Substitutions in a minibinder against an HPr domain-containing protein

The target is an HPr domain-containing protein from Spirochaetota.

Target sequence: MVRKKAVIKNKAGIHVRPTGVIINSVKNINASIVVRAKGMESDLKDHVSLLAMGLLQGDTVEIIVSGDNEEEVGEKIKELFEKKYDFPPRSEVQP

Starting binder sequence: SLEEKIEALLEELNKMIRAFLKEFPKQGREDFQKKQWKFARKYHKKYKKSSSSPAAQLKTLEEFLKSTRKFKDGMYKYYKKQIKKQQQ

The two are predicted to dock like this:
Amino acid sequence: MVRKKAVIKNKAGIHVRPTGVIINSVKNINASIVVRAKGMESDLKDHVSLLAMGLLQGDTVEIIVSGDNEEEVGEKIKELFEKKYDFPPRSEVQP
Amino acid sequence: SLEEKIEALLEELNKMIRAFLKEFPKQGREDFQKKQWKFARKYHKKYKKSSSSPAAQLKTLEEFLKSTRKFKDGMYKYYKKQIKKQQQ
């Protein structure tokens, strides 16, 4: 079992798009995953539980992994939660 | 498509949560987060049971959104009323 901490770096926090990326990135991992913050938790298997945590820039998330490659999995999940998804905004780039 | 409808409802849910956290009086935000999380936990069980069916996911998400909207509106009205009474 490994425990890691992540600090949310994305300016808009963990909204719908980062949530989808995180869930898809871990869906095939054969390990037990739980993330916790503010007395709330998610197993990263559904959008609603993660979105409902209301994670904003600067929030700390505890990542708990048990199973195959738990250290590597824990580090991957930490990177996913600390990733900057909204840089730069699409409206400012003008497609 | 069902996928486009699901994504739109998830975006509406996200916007409601973030707007509430930004707009709501500081004292009420912690109450909202705790109660919203308890509410989301009940929904989580239904969503997991429907995870293999996009149509069932859409229906469950619509029910959750409707309930969340009603809950948010009730809390907003309550705290606005309490603030006005304290100004007297």

Every structure and binding outcome here comes from prediction, and none is measured.

From what the model says, the binder mutant L10Y/N14G/I17A/R18K likely binds less well than the starting design. These helix 1 substitutions add an aromatic ring, remove bulk at two positions and exchange one positive side chain for another. Neither design can be placed reliably on the target, so contacts cannot explain the decline. The starting design remains the running best.

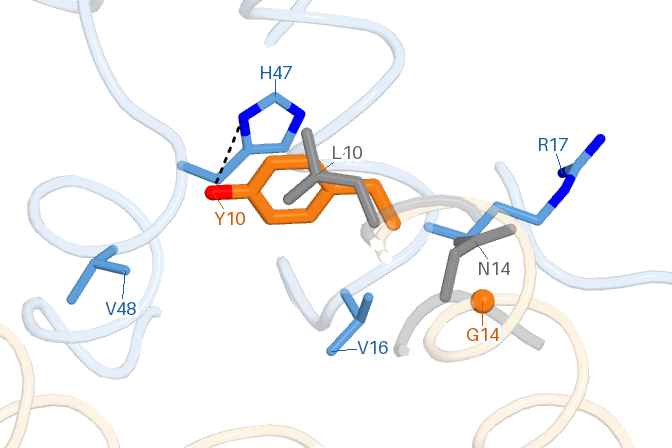
L10Y and N14G near target V16, R17, H47 and V48, with the old binder laid onto the new pose (old side chains gray, new ones orange, target residues blue). Throughout, dashed lines are the polar contacts of just the one model drawn; only those that persist from model to model count as bonds in the text.

Mutant Q33E/W37F is predicted to be affinity-lowering. In helix 2, a neutral amide becomes an acid and the indole becomes a smaller phenyl ring. The binding mode is still uncertain, which leaves the cause open, and neither substitution is kept.

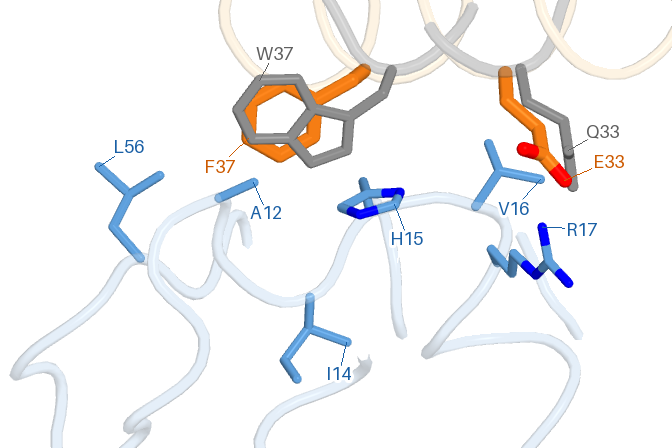
W37F and Q33E near target A12, I14, H15, V16, R17 and L56, with the old binder overlaid on the new pose.

In silico, E11Q/F64L should lower affinity for the target. Helix 1 loses a negative charge and helix 3 trades an aromatic side chain for an aliphatic one. There is no dependable interface to interpret, and the pair is dropped.

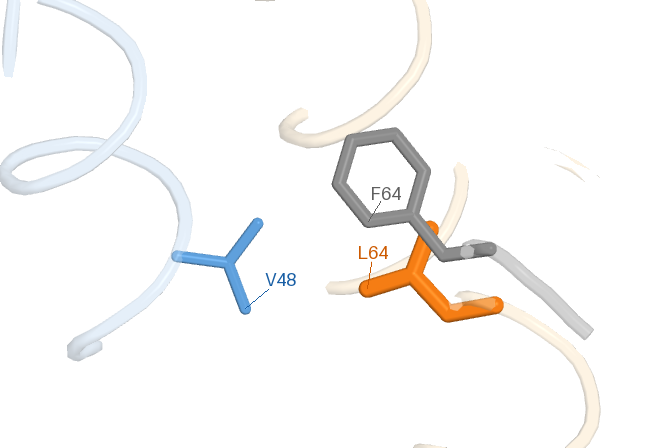
F64L beside target V48.

With W37F/H44W, the modelled association with the target seems to deteriorate. The substitutions shrink one ring system in helix 2 and enlarge another two turns along. The binder's placement stays unresolved, and the running best is unchanged.

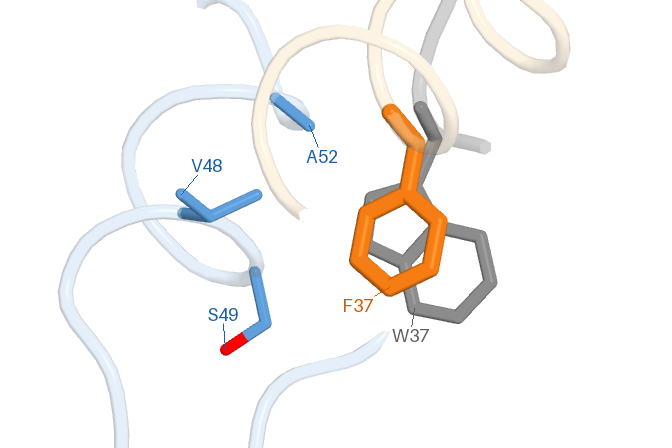
W37F near target V48, S49 and A52, with the old binder overlaid on the new pose.

For G74K, the computed verdict is roughly neutral for binding. Lysine generally suits a helix better than glycine does, but this helix 3 substitution brings no well-defined complex. It is not carried forward.

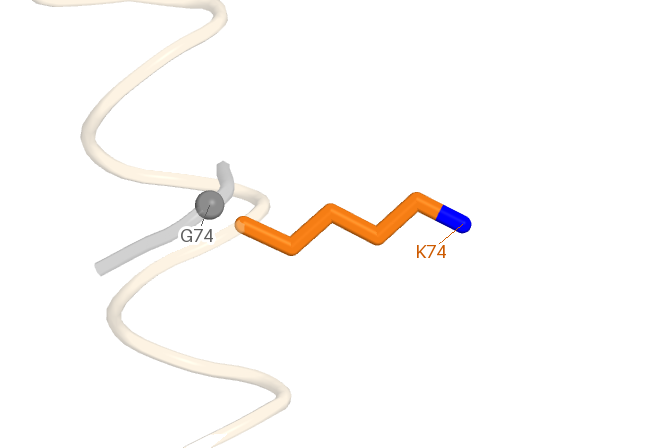
G74K, with no target residue close enough to draw.

The model suggests that N14I/F64Y likely diminishes binding. A polar side chain in helix 1 becomes hydrophobic, and the ring in helix 3 gains a hydroxyl. Contacts are too uncertain to give a reason, and the starting design stays in place.

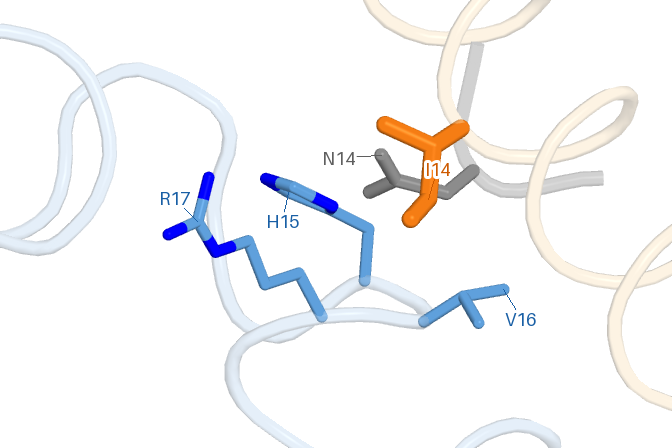
N14I near target H15, V16 and R17, with the old binder overlaid on the new pose.

Mutant R18F/H44I is predicted to be strongly affinity-enhancing. Where the starting design has no settled placement, this binder docks in a defined way. In helix 1, F18 lies against target I14, H15, G54 and L56, and in helix 2, I44 rests on target V48 and S49. Replacing charged and polar groups with hydrophobic ones plausibly lets the two helices cover these largely nonpolar patches, although this mutant cannot divide the credit between them. It becomes the running best.

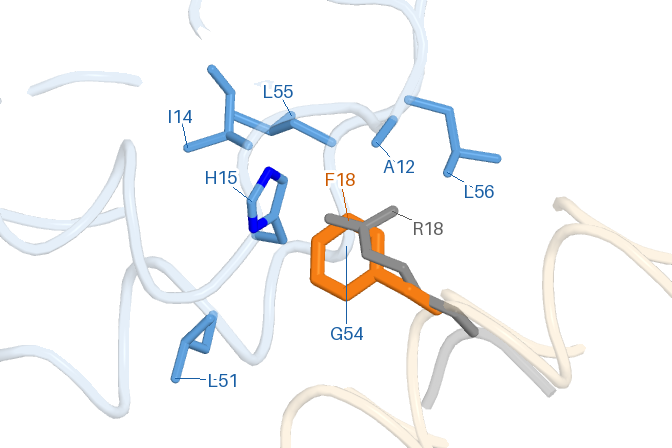
R18F among target A12, I14, H15, L51, G54, L55 and L56.

In silico, E11Q should leave affinity about where it is. In helix 1, E11 leans on target V16, whereas Q11 only grazes it. Valine offers no partner for a charge, which may be why acid and amide serve about equally. E11 stays.

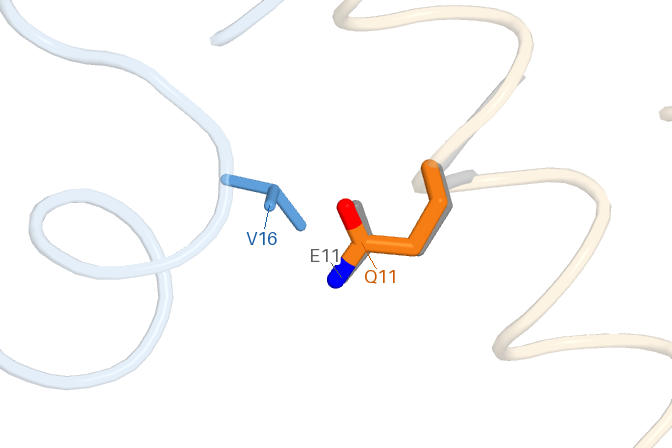
E11Q beside target V16.

With N14Q/F18D, the predicted association seems to weaken. The longer Q14 still touches target H15, V16 and L51, but lacks the hydrogen bond that N14 makes to the V16 backbone. D18 gives up the phenyl ring's packing and only brushes target H15, as might be expected of a short acid on a nonpolar patch. Either loss could be responsible, and a new contact between binder L10 and target L51 does not compensate. The mutant is set aside.

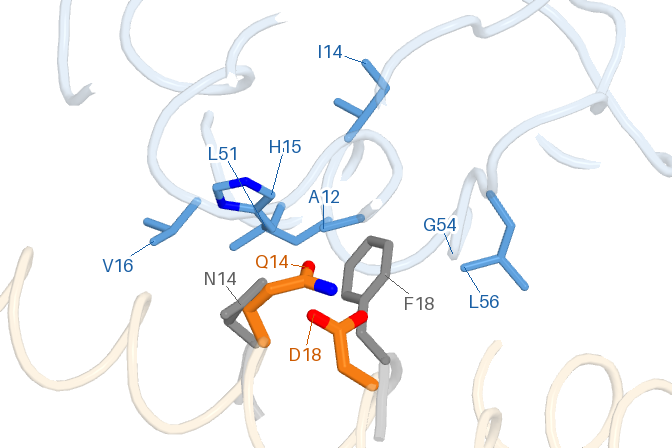
N14Q and F18D near target I14, H15, V16, L51, G54 and L56.

For R29W, the computed verdict is destabilizing for binding. In helix 2, R29 hardly reaches target L56, while W29 lies against target K38, M40 and G54. The added packing does not explain the decline, but it shows that more contact need not mean a better design. R29 is retained.

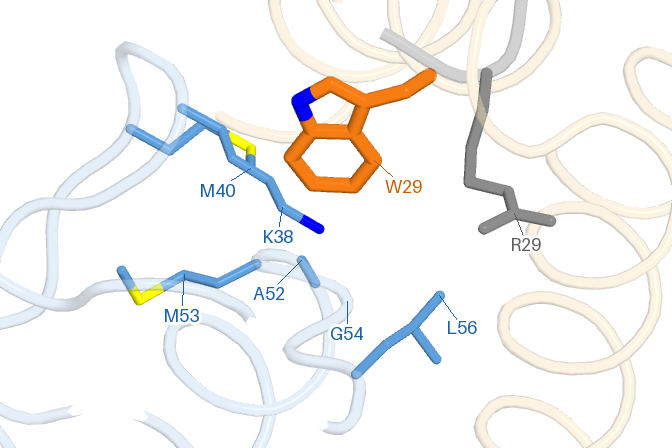
R29W near target K38, M40, G54 and L56.

According to the model, L13V/Q33D likely diminishes binding greatly. In the running best, L13 of helix 1 just grazes target V48, and Q33 of helix 2 hydrogen-bonds to target K38 and the G54 backbone. The mutant no longer docks reliably. Aspartate is shorter than glutamine and cannot donate a hydrogen bond to a backbone carbonyl, while valine is less suited to a helix than leucine, so both may contribute. Neither is kept.

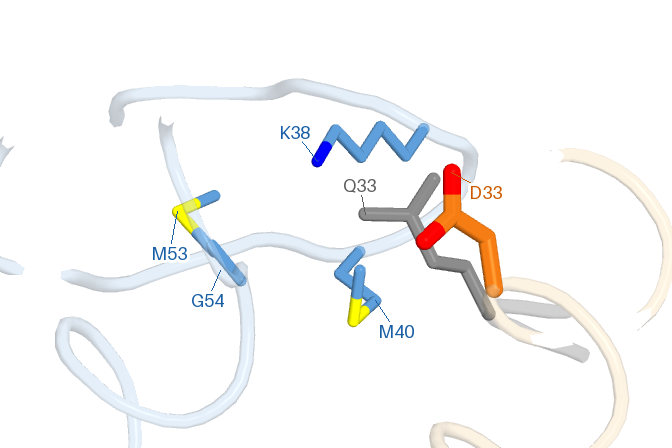
Q33D near target K38, M40, M53 and G54.

Mutant Q33V/W37M is predicted to be sharply affinity-lowering. Again the defined binding mode disappears. Valine cannot make the side-chain hydrogen bonds of binder Q33, and methionine lacks the broad ring that binder W37 lays over target M40, E41, A52 and M53. This mutant and the previous one both alter position 33, which suggests that its polar contacts matter, though neither isolates it. The running best stands.

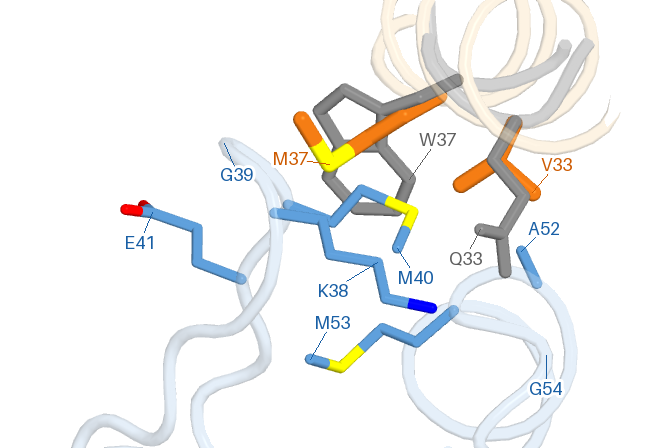
W37M and Q33V near target K38, M40, E41, A52, M53 and G54, with the mutant laid onto the earlier design's pose.

In silico, N14S should raise affinity for the target. The serine in helix 1 preserves the hydrogen bond to the target V16 backbone and the packing against V16 and L51, while the contact with target H15 goes. A smaller side chain that makes the same bond may let the helix sit more comfortably. S14 joins the running best.

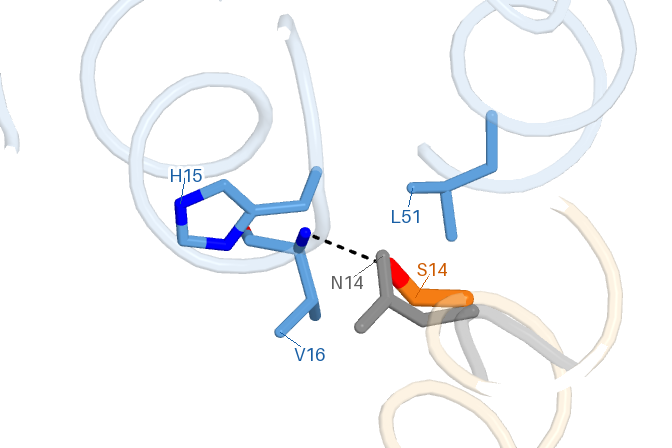
N14S beside target H15, V16 and L51.

With W37M/Y47M, the modelled association seems to deteriorate. In helix 2, W37 covers target M40, E41 and A52, whereas M37 shifts to target K38, G39 and M40. Binder Y47 rests on target D46 and V48, but M47 finds no lasting partner. Elsewhere, binder E11, Q33 and K48 lose contacts with target V16, K38 and D46, respectively, although binder R41 gains a hydrogen bond to the target G39 backbone. Flexible chains may seat the helix less well than rings do, but the two effects cannot be separated. Both substitutions are dropped.

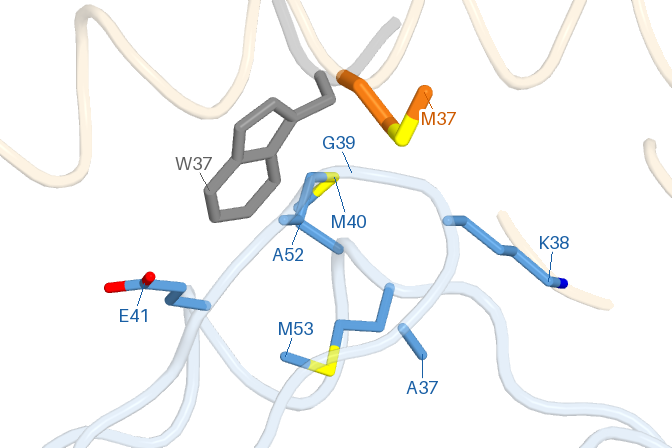
W37M near target K38, G39, M40, E41 and A52.

For I44H, the predicted effect on binding is destabilizing. This restores the starting residue alone, and histidine touches the same target residues as isoleucine, V48 and S49. The difference probably lies in chemistry and shape, with a branched hydrocarbon suiting the target valine better than a polar imidazole. I44 thus appears to contribute in its own right, and it stays.

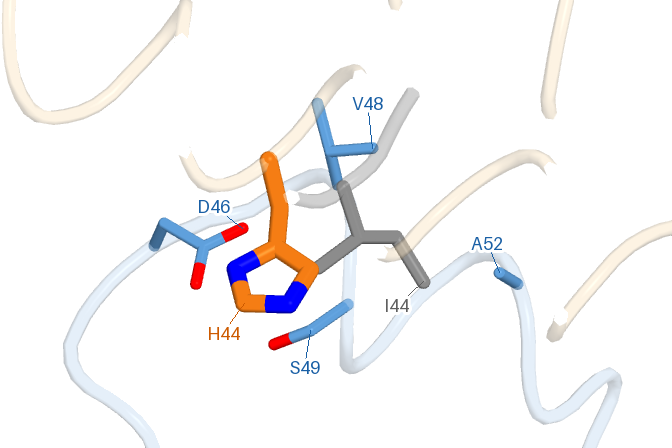
I44H near target D46, V48, S49 and A52.

From what the model says, Q36F/W37F likely enhances binding. In helix 2, Q36 only skims target A52, whereas F36 packs against it. F37 keeps the tryptophan's contacts with target M40, E41 and A52 and adds M53. Nearby, binder E30 now touches target K38, and binder Q33 gains packing with target M40 and a hydrogen bond to target D59. Two phenyl rings may fit this alanine and methionine surface better than an amide and an indole. W37F also appears in two earlier mutants that fare worse, so any benefit from it may depend on its companions or on an established binding mode. The pair enters the running best.

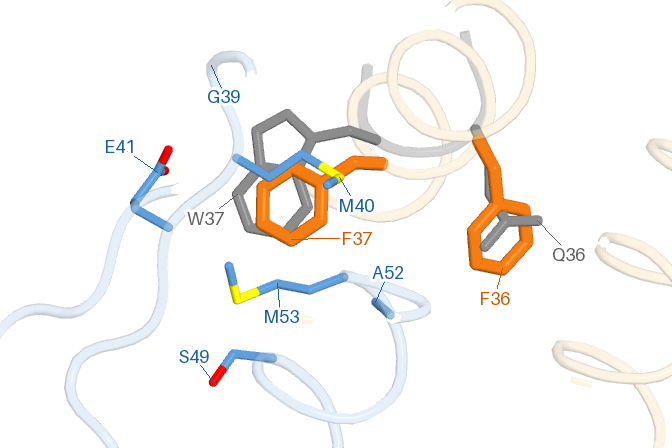
W37F and Q36F near target M40, E41, S49, A52 and M53.

Mutant R41L/P54L is predicted to be roughly affinity-preserving. In helix 2, leucine removes the hydrogen bond from R41 to the target G39 backbone and makes no stable contact of its own. Binder position 54, in helix 3, has no persistent contact with the target either way. The arginine's bond therefore looks dispensable, unless replacing the proline offsets its loss. The running best is unchanged.

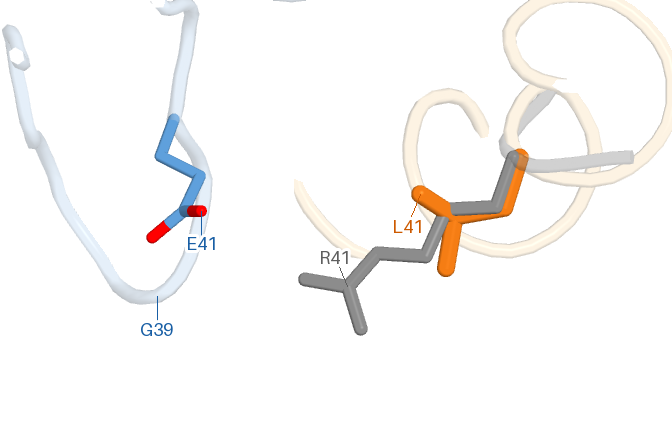
R41L near target G39 and E41.

In silico, E11A/Q27E/Q33K/K34Q should raise affinity for the target. Like the glutamine before it, binder K33 touches target M40 and hydrogen-bonds to the target G54 backbone. It loses the bond to target K38, but packs against G54 and forms a salt bridge with target D59 in place of a neutral hydrogen bond. Binder A11 and Q34 have only faint contact with target V16 and K38, where their predecessors pack, and position 27 makes no steady contact before or after. Binder E30 leaves target K38 and lies near the like-charged target D59, a possible cost. The salt bridge is a plausible source of the gain, consistent with the poor showing of mutants carrying aspartate or valine at 33, but four substitutions arrive together and none is isolated. All are kept.

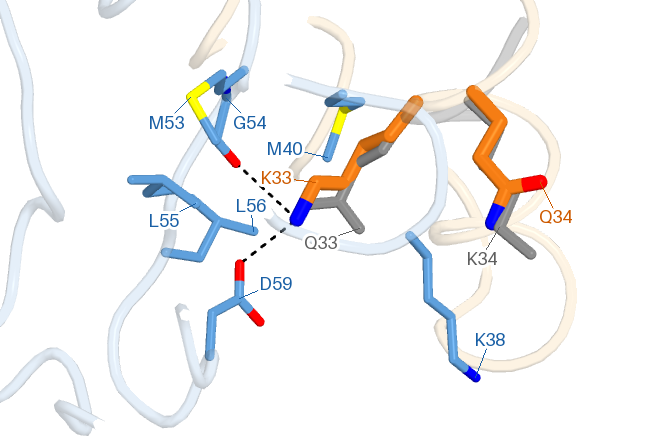
Q33K and K34Q near target K38, M40, G54 and D59.

The best design overall carries E11A, S14 from N14S, R18F, Q27E, Q33K, K34Q, Q36F, W37F and H44I. It is predicted to bind far better than the start, with a confidently modelled interface.

Final binder sequence: SLEEKIEALLAELSKMIFAFLKEFPKEGREDFKQKFFKFARKYIKKYKKSSSSPAAQLKTLEEFLKSTRKFKDGMYKYYKKQIKKQQQ

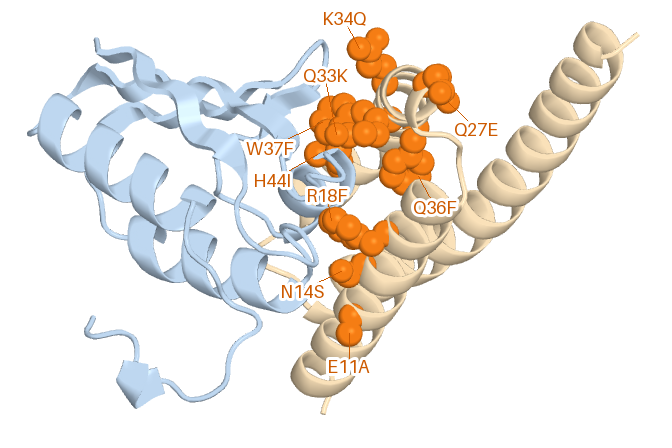
The whole final complex, with the target pale blue, the binder pale orange and side chains that differ from the start as orange spheres.

Against this target, the predictions favor hydrophobic anchors on two binder helices. Helix 1 does well with phenylalanine at 18, covering target G13 to H15, G54 and L56, supported by binder L21. Helix 2 does well with phenyl rings at 36 and 37 over the target surface of M40, A52 and M53, and with isoleucine at 44 against target V48, which binder Y47 and F64 also touch.

Around these anchors, the predictions favor polar side chains matched to specific partners: a small hydrogen-bonding residue at 14 for the target V16 backbone, and a long donor at 33, lysine in the best design, for the target G54 backbone and D59. Binder K48 pairs with target D43 and D46, and binder R41 with target E41, although positions 41 and 11 look tolerant. The predictions argue against histidine at 44 and tryptophan at 29. With less certainty, because the evidence comes from combined substitutions, they also argue against aspartate at 18, glutamine at 14, aspartate or valine at 33, and methionine in place of the rings at 37 and 47.